User: The target is shikimate kinase from a Planctomycetota bacterium.

Target sequence: MSAAIVLIGPRAAGKTTLGRRLAEQLGCDFVDADALLERRHGRTIADWLRADSAGFRRAEAALLGELLARSDAVVALGGGIVEDTECRNRLAAHPRVIALRAPVPELIARQRGSDRPPLTELPPDQETAAVWKRRFPRYHEACRGRWVDTAGSEEQAYERLLAAVRGLQSLPPTRGGAAGSSSGS

Starting minibinder: MLTPKQRKILREARKFLSKIFKKLNKALKKEGRKPVSKERFEEMTKNFPKDMVNESLIDEMVEVYLKQLQ

Structure prediction before any mutation:
């Protein structure tokens, strides 16, 4: 049994599209955490955040605990989950977290036509850049630097994701004095 | 082949990561902890998004790496 593969990153980075494809190829379940929260709570995330953002964040954190306990699954998490310190700590401790991203102009282009409510008072393009800048260190912490760039074609992005997943399985143990460990003859 | 813009981006990313590396090891020493090798730091940062060079991030990134190393 393998720990769940967990995908984080900003909206439109490709978590759902690439995550579903990955789960299909691996023969395991795909879970979209935002969709599951909506089904269980009976509200869209947009309405929930407007009415009770703290309640949404609590429900999101509770679901994260459930999802991190899964094996043989691919899980896509909401873009804001890394803002909560405890969620970020749990993700950083999880062995198979990968963050997806694309250049900000590409994220903006992918989001056009979206009816998602604004997160800030800024115009949509400036909001995307500002939210990305604020969240970048938090994504980086949560994924322990395991980034996948989803720029370009879906096929190119998927190949990079698949390579990153395979790299998780072959990573050497983390140790102090790493240079000595690579020569363990 | 890299364009001139791509080469500039790579140079700036290397300078930025070098600043983080130096500050990280200074902070580790101040806390009595073993320094991270250049080789390990390069592995830790091999997938760092190269367009995220921003001097205002240096201290936060040092804190992230300090936490991850112990």

Expert: All structures and binding changes discussed here are predicted by computation, not measured in a laboratory.

User: What does Asn47Asp do to the binder in the first round?

Expert: Computed binding goes up, and this variant becomes the incumbent, the best design so far. In a binder loop, Asn47 only grazes the target's Gly145 and Trp147, whereas Asp47 rests against Trp147. Binder Ser56 also gains a hydrogen bond to target Lys133, while binder Gln68 loses a backbone hydrogen bond to target Arg144. Aspartate forms no salt bridge here, so closer contact with the tryptophan is a plausible source of the gain.

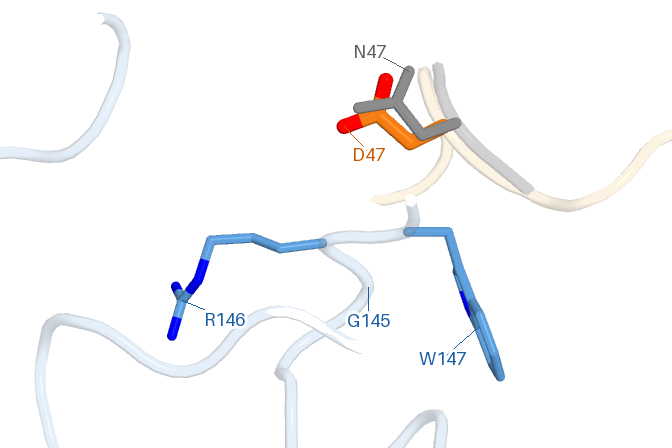
Asn47Asp is shown with the old side chain in gray, the new one in orange, and the target's Gly145, Arg146 and Trp147 in blue. Only one of the repeated predictions is pictured each time, with dashes for its possible hydrogen bonds; the discussion ignores those that don't recur across predictions.

User: What about Glu55Asn + Ser56Val + Lys67Arg?

Expert: This lowers computed binding, so the incumbent stays. Binder position 55 has no stable contact either way. Valine lacks serine's hydroxyl, and loop position 56 loses its hydrogen bond to target Lys133. In the binder's fourth helix, Arg67 keeps the salt bridge to target Glu141 but not lysine's hydrogen bond to target Asn89. The two lost bonds may explain the decline.

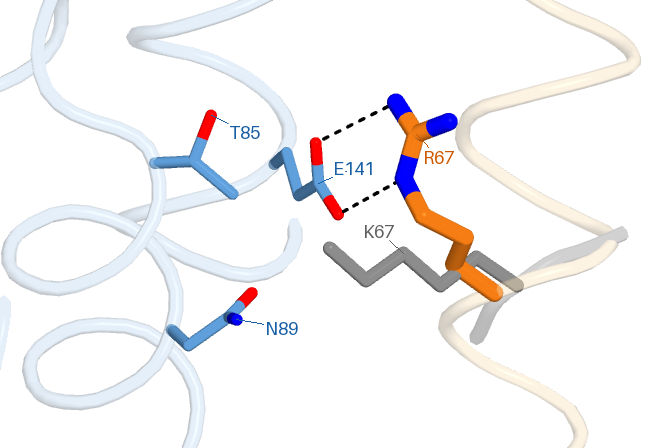
Lys67Arg appears with the target's Thr85, Asn89 and Glu141.

User: How does Asn54Lys + Gln68Met fare?

Expert: Computed binding rises, and both substitutions are carried forward. Position 54, in the binder's third helix, gives up a faint contact with target Lys133. In the fourth helix, Met68 lies against target Arg144 as glutamine does, but trades a hydrogen bond to the backbone of target Glu141 for a backbone hydrogen bond to Arg144. Methionine may suit the nonpolar stretch of the arginine side chain, though this round cannot separate the two substitutions.

Elsewhere, target Pro137 gains contact with binder Val64 and loses it with Leu57. Binder Lys67 loses its bond to target Asn89 and sits near the target's similarly charged Arg88.

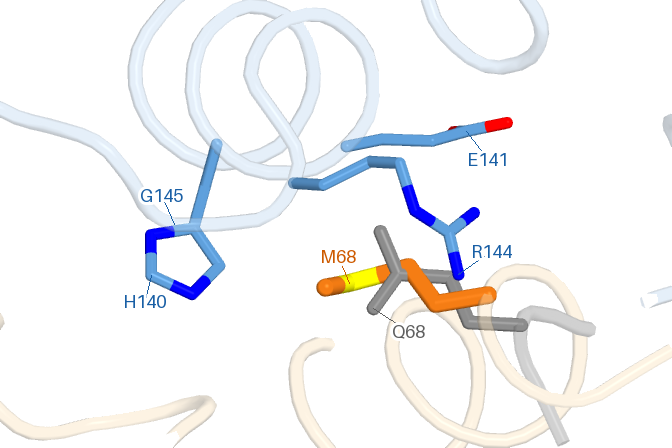
Gln68Met is drawn with the target's His140, Glu141, Arg144 and Gly145.

User: And Phe48His + Leu57Glu + Val64Ala?

Expert: Computed binding goes down sharply, and the set is dropped. In the incumbent, Phe48 meets the target's Phe136 and His140, Leu57 meets its Phe136, and Val64 its Pro137 and Glu141. The variant cannot be placed reliably, so its contacts are unknown. Making two nonpolar side chains polar and shrinking a third probably removes too much hydrophobic surface.

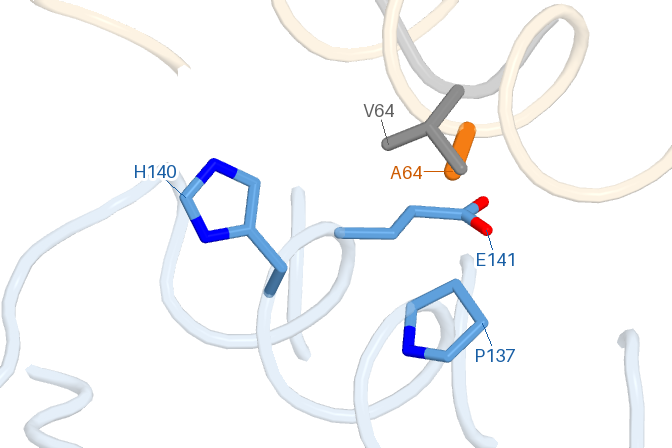
Val64Ala is shown with the target's Pro137, His140 and Glu141.

User: What happens with Leu57Asp?

Expert: Computed binding falls, leaving the incumbent in place. From its loop, Leu57 leans on target Phe136, while the shorter, charged aspartate only brushes that ring and the neighbouring Pro137. Binder Val64 also exchanges contact with target Pro137 for His140. The likely cost is nonpolar contact on Phe136 that nothing replaces.

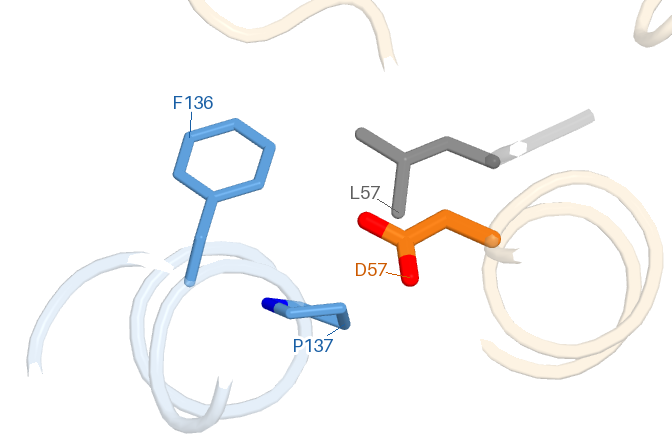
Leu57Asp appears with the target's Phe136 and Pro137.

User: What does Glu55Asn + Leu57Asp + Lys67Arg give?

Expert: Computed binding is about level, and the incumbent is retained. Binder Asp57 makes no lasting contact, but Asn55 now touches target Lys133. Where Lys67 sits near the target's positive Arg88, Arg67 lies against target Glu141 and forms a salt bridge with it. These gains may offset the missing leucine.

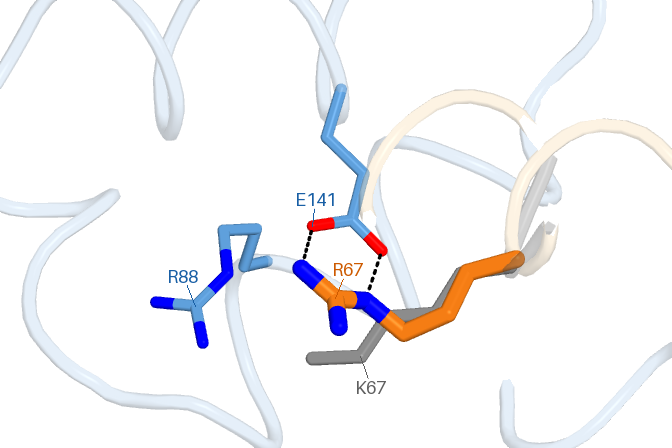
Lys67Arg is drawn with the target's Arg88 and Glu141.

User: And Ser56Val + Leu57Asp + Lys67Arg?

Expert: Computed binding goes up, and all three substitutions join the incumbent. The binder shifts on the target, and Arg67 again pairs with target Glu141. Asp57 loses leucine's contact with target Phe136, but Val56 reaches that ring, replacing a serine that by now has no stable contact.

Valine seems to take over leucine's job. It makes no such contact in the second round, where Leu57 is still present, so its value appears to depend on the surrounding sequence and the pose.

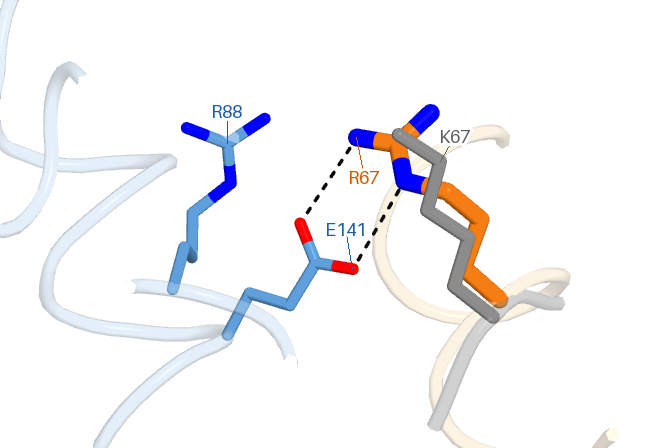
This view of Lys67Arg includes the target's Arg88 and Glu141.

User: What comes of Pro49Tyr + Glu55Lys + Arg67Glu?

Expert: Computed binding drops steeply, so none is kept. The incumbent's loop residue Pro49 nestles against the target's Arg101, Phe136 and Trp147, Glu55 skims target Lys133, and Arg67 pairs with target Glu141. No dependable pose emerges for the variant. Tyrosine may be too bulky for proline's place, and both charge reversals could bring like charges together, but the blame cannot be divided.

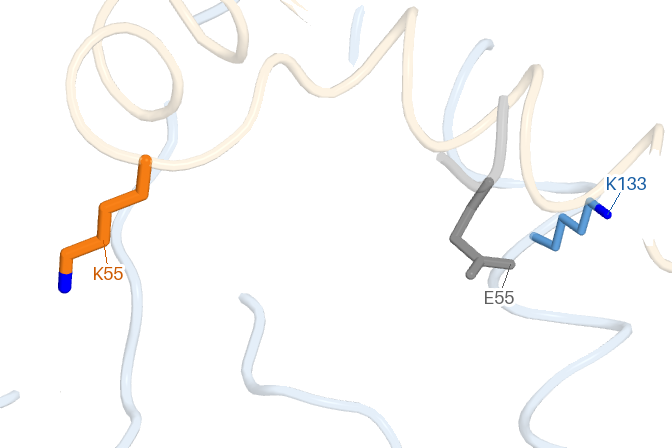
Glu55Lys is shown with target Lys133, with the variant laid onto the incumbent's pose.

User: What about Met52Ile?

Expert: Computed binding hardly moves, and Met52 stays. From the binder's third helix, either side chain contacts the target's Trp132 and Phe136, although the variant loses the contact between binder Met68 and target Glu141. This aromatic patch seems to accept either nonpolar shape.

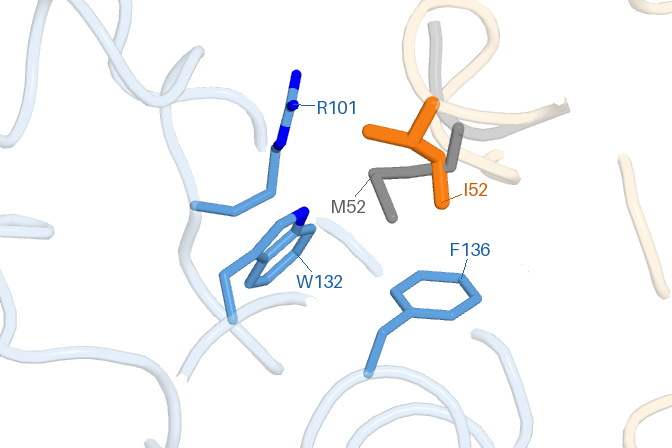
Met52Ile appears with the target's Arg101, Trp132 and Phe136.

User: How does Asp47Asn + Val56Asp turn out?

Expert: Computed binding goes down by a wide margin, and the incumbent stands. Binder position 47 slips from resting on target Trp147 to grazing it and Gly145, undoing the first round's change. Position 56 leaves target Phe136 for a salt bridge with target Lys133. Both substitutions weaken contact with aromatic rings, and the new charge pair apparently cannot make up for that.

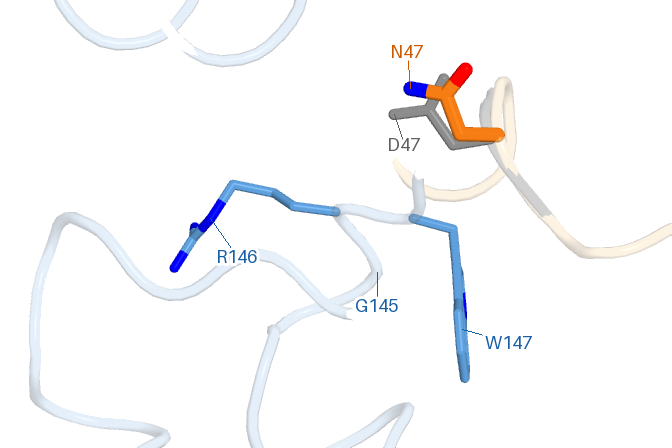
Asp47Asn is drawn with the target's Gly145, Arg146 and Trp147.

User: And Asp47Met + Phe48Ile?

Expert: Computed binding is essentially unchanged, and the pair is not adopted. Met47 keeps the contact with target Trp147, and Ile48 keeps those with target Phe136 and His140, while binder Met61 loses touch with Phe136. Unless opposing effects cancel, this suggests that filling these sites matters more than a charge at 47 or a ring at 48.

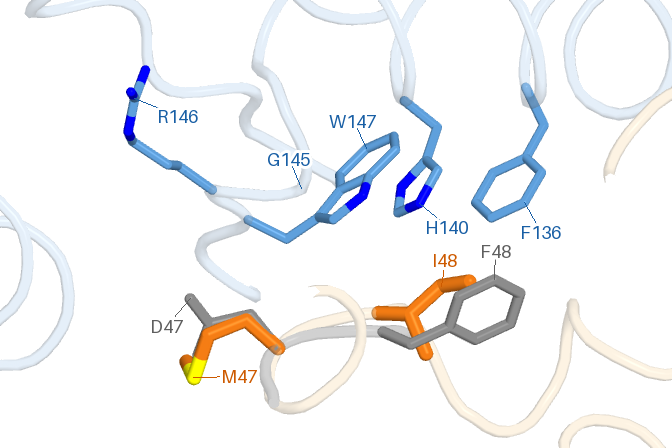
Phe48Ile and Asp47Met are shown with the target's Phe136, His140, Gly145, Arg146 and Trp147.

User: What does Pro49Glu + Glu55Pro + Glu60Leu do?

Expert: It sends computed binding far down and is discarded. With no trustworthy pose, only the old contacts offer clues. Glutamate puts a charge where Pro49 meets the target's Arg101, Phe136 and Trp147. Glu55 has little contact to lose, but proline could distort the binder's third helix. In the fourth helix, Glu60 touches target Pro137 and forms a salt bridge with target Arg138, a bond leucine cannot make. Any of these could contribute.

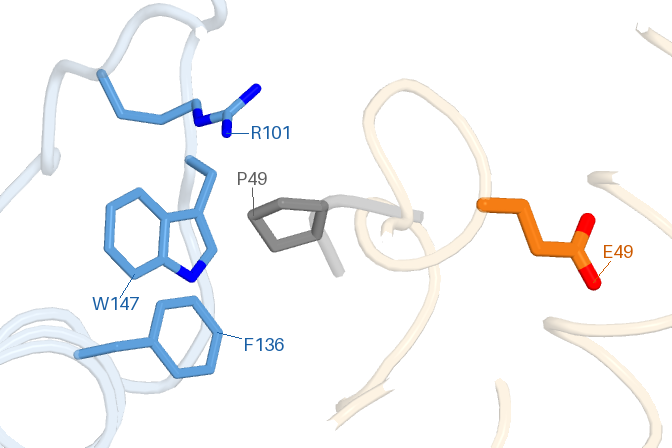
Pro49Glu appears with the target's Arg101, Phe136 and Trp147, with the variant superimposed on the incumbent's pose.

User: What about Pro49Ala + Tyr65Leu + Met68Tyr?

Expert: A large fall in computed binding leaves the incumbent as it is. The variant's placement is uncertain, so any explanation is tentative. Alanine offers less surface than Pro49 to its three target partners. Binder Tyr65, in the fourth helix, lies against target His140 and hydrogen-bonds to it, but leucine's side chain cannot form that bond. A tyrosine at 68 may fit the target's Glu141 and Arg144 less well than flexible methionine.

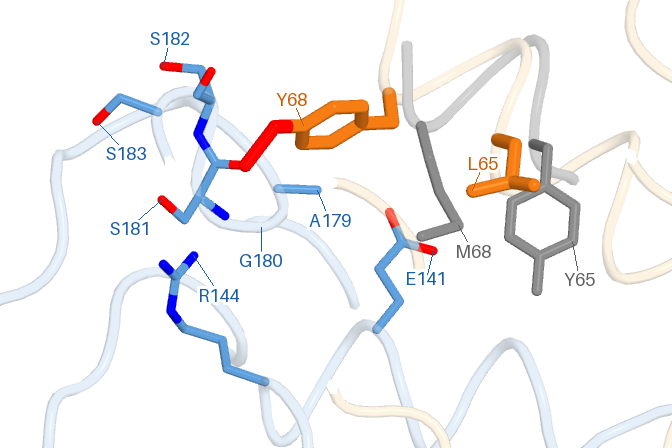
Met68Tyr and Tyr65Leu are drawn with the target's Glu141, Arg144 and the stretch from Ala179 to Ser183.

User: What happens with Met68Gln?

Expert: Computed binding goes down a long way, so Met68 remains. Methionine rests on the target's Glu141 and Arg144 and has a backbone hydrogen bond to Arg144, whereas glutamine only skims those two and His140. Binder Asp47 also loses its close fit against target Trp147, as does binder Arg67 against Glu141. This single substitution isolates the value of Met68 in the incumbent, where it seems to help seat the wider interface.

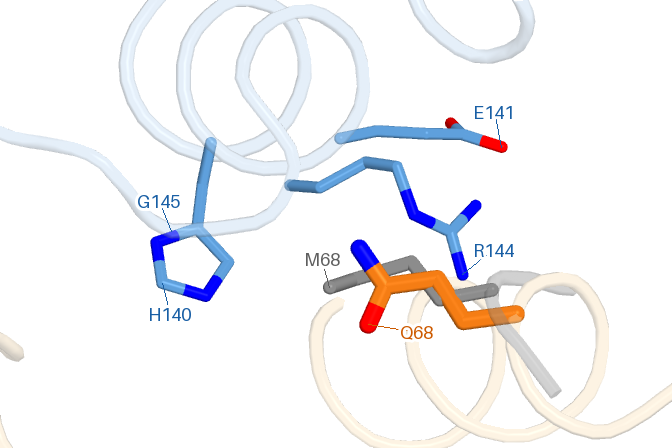
Met68Gln is shown with the target's His140, Glu141, Arg144 and Gly145.

User: And Met44Leu + Asp51Gln?

Expert: Computed binding declines, and neither is kept. Position 44, in the binder's second helix, is marginal either way: methionine brushes the target's Arg144 and Gly145, leucine only Gly145. In the third helix, Asp51 has a salt bridge with target Arg101, which neutral Gln51 scarcely reaches. That loss is a plausible cause, although binder Arg40 also comes near the target's positive Arg144. A new salt bridge from binder Glu55 to target Lys133 apparently does not compensate.

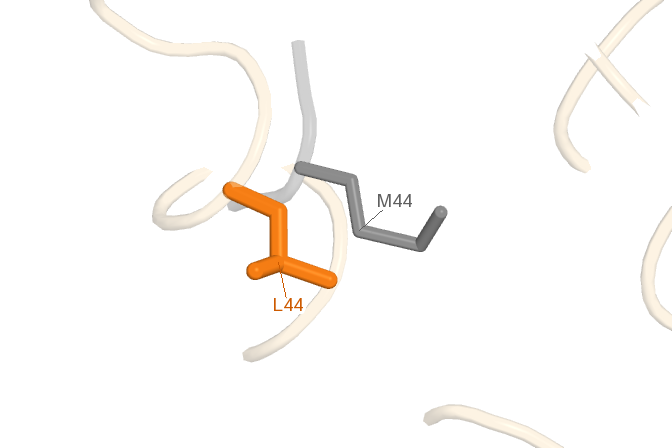
Met44Leu is shown with no target residue close enough to be drawn.

User: Which design is best overall?

Expert: It is the incumbent from the seventh round, carrying Asn47Asp + Asn54Lys + Ser56Val + Leu57Asp + Lys67Arg + Gln68Met. Its computed binding is far above that of the starting design, and its interface is predicted with confidence.

Final sequence: MLTPKQRKILREARKFLSKIFKKLNKALKKEGRKPVSKERFEEMTKDFPKDMVKEVDIDEMVEVYLRMLQ

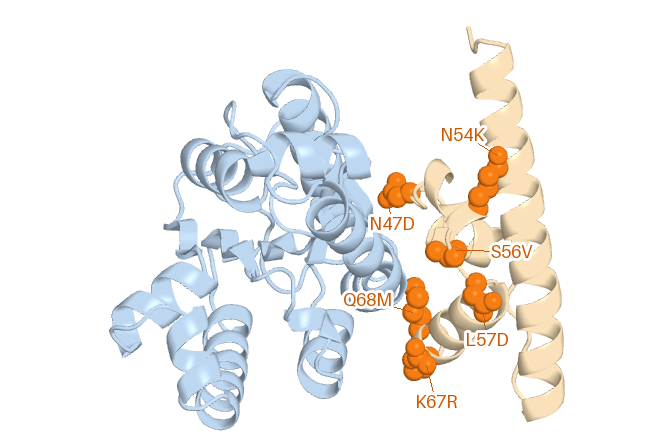
The whole final complex is shown with the target in pale blue, the binder in pale orange, and the side chains that differ from the start as orange spheres.

User: What does this target want from a binder?

Expert: The predictions favor close, mostly nonpolar contact across the target's Trp132, Phe136, Pro137, His140 and Trp147. On the binder, that means phenylalanine or isoleucine at 48, proline at 49, methionine or isoleucine at 52, and a nonpolar side chain at 56 or 57 that reaches target Phe136. Aspartate or methionine at 47 covers target Trp147. Binder Met61, Val64 and the hydrogen-bonding Tyr65 complete the surface, although Met61 is never varied and Pro49, Val64 and Tyr65 change only alongside other positions. Methionine at 68, against target Arg144, has the strongest support from a single substitution.

Around that surface, the predictions favor complementary charges: binder Asp51, Glu60 and Arg67 pair with target Arg101, Arg138 and Glu141, respectively. They disfavor glutamine at 68, asparagine at 47, and combinations that replace Pro49, break those charge pairs, or put polar side chains against target Phe136 with no nonpolar neighbour to take over the contact.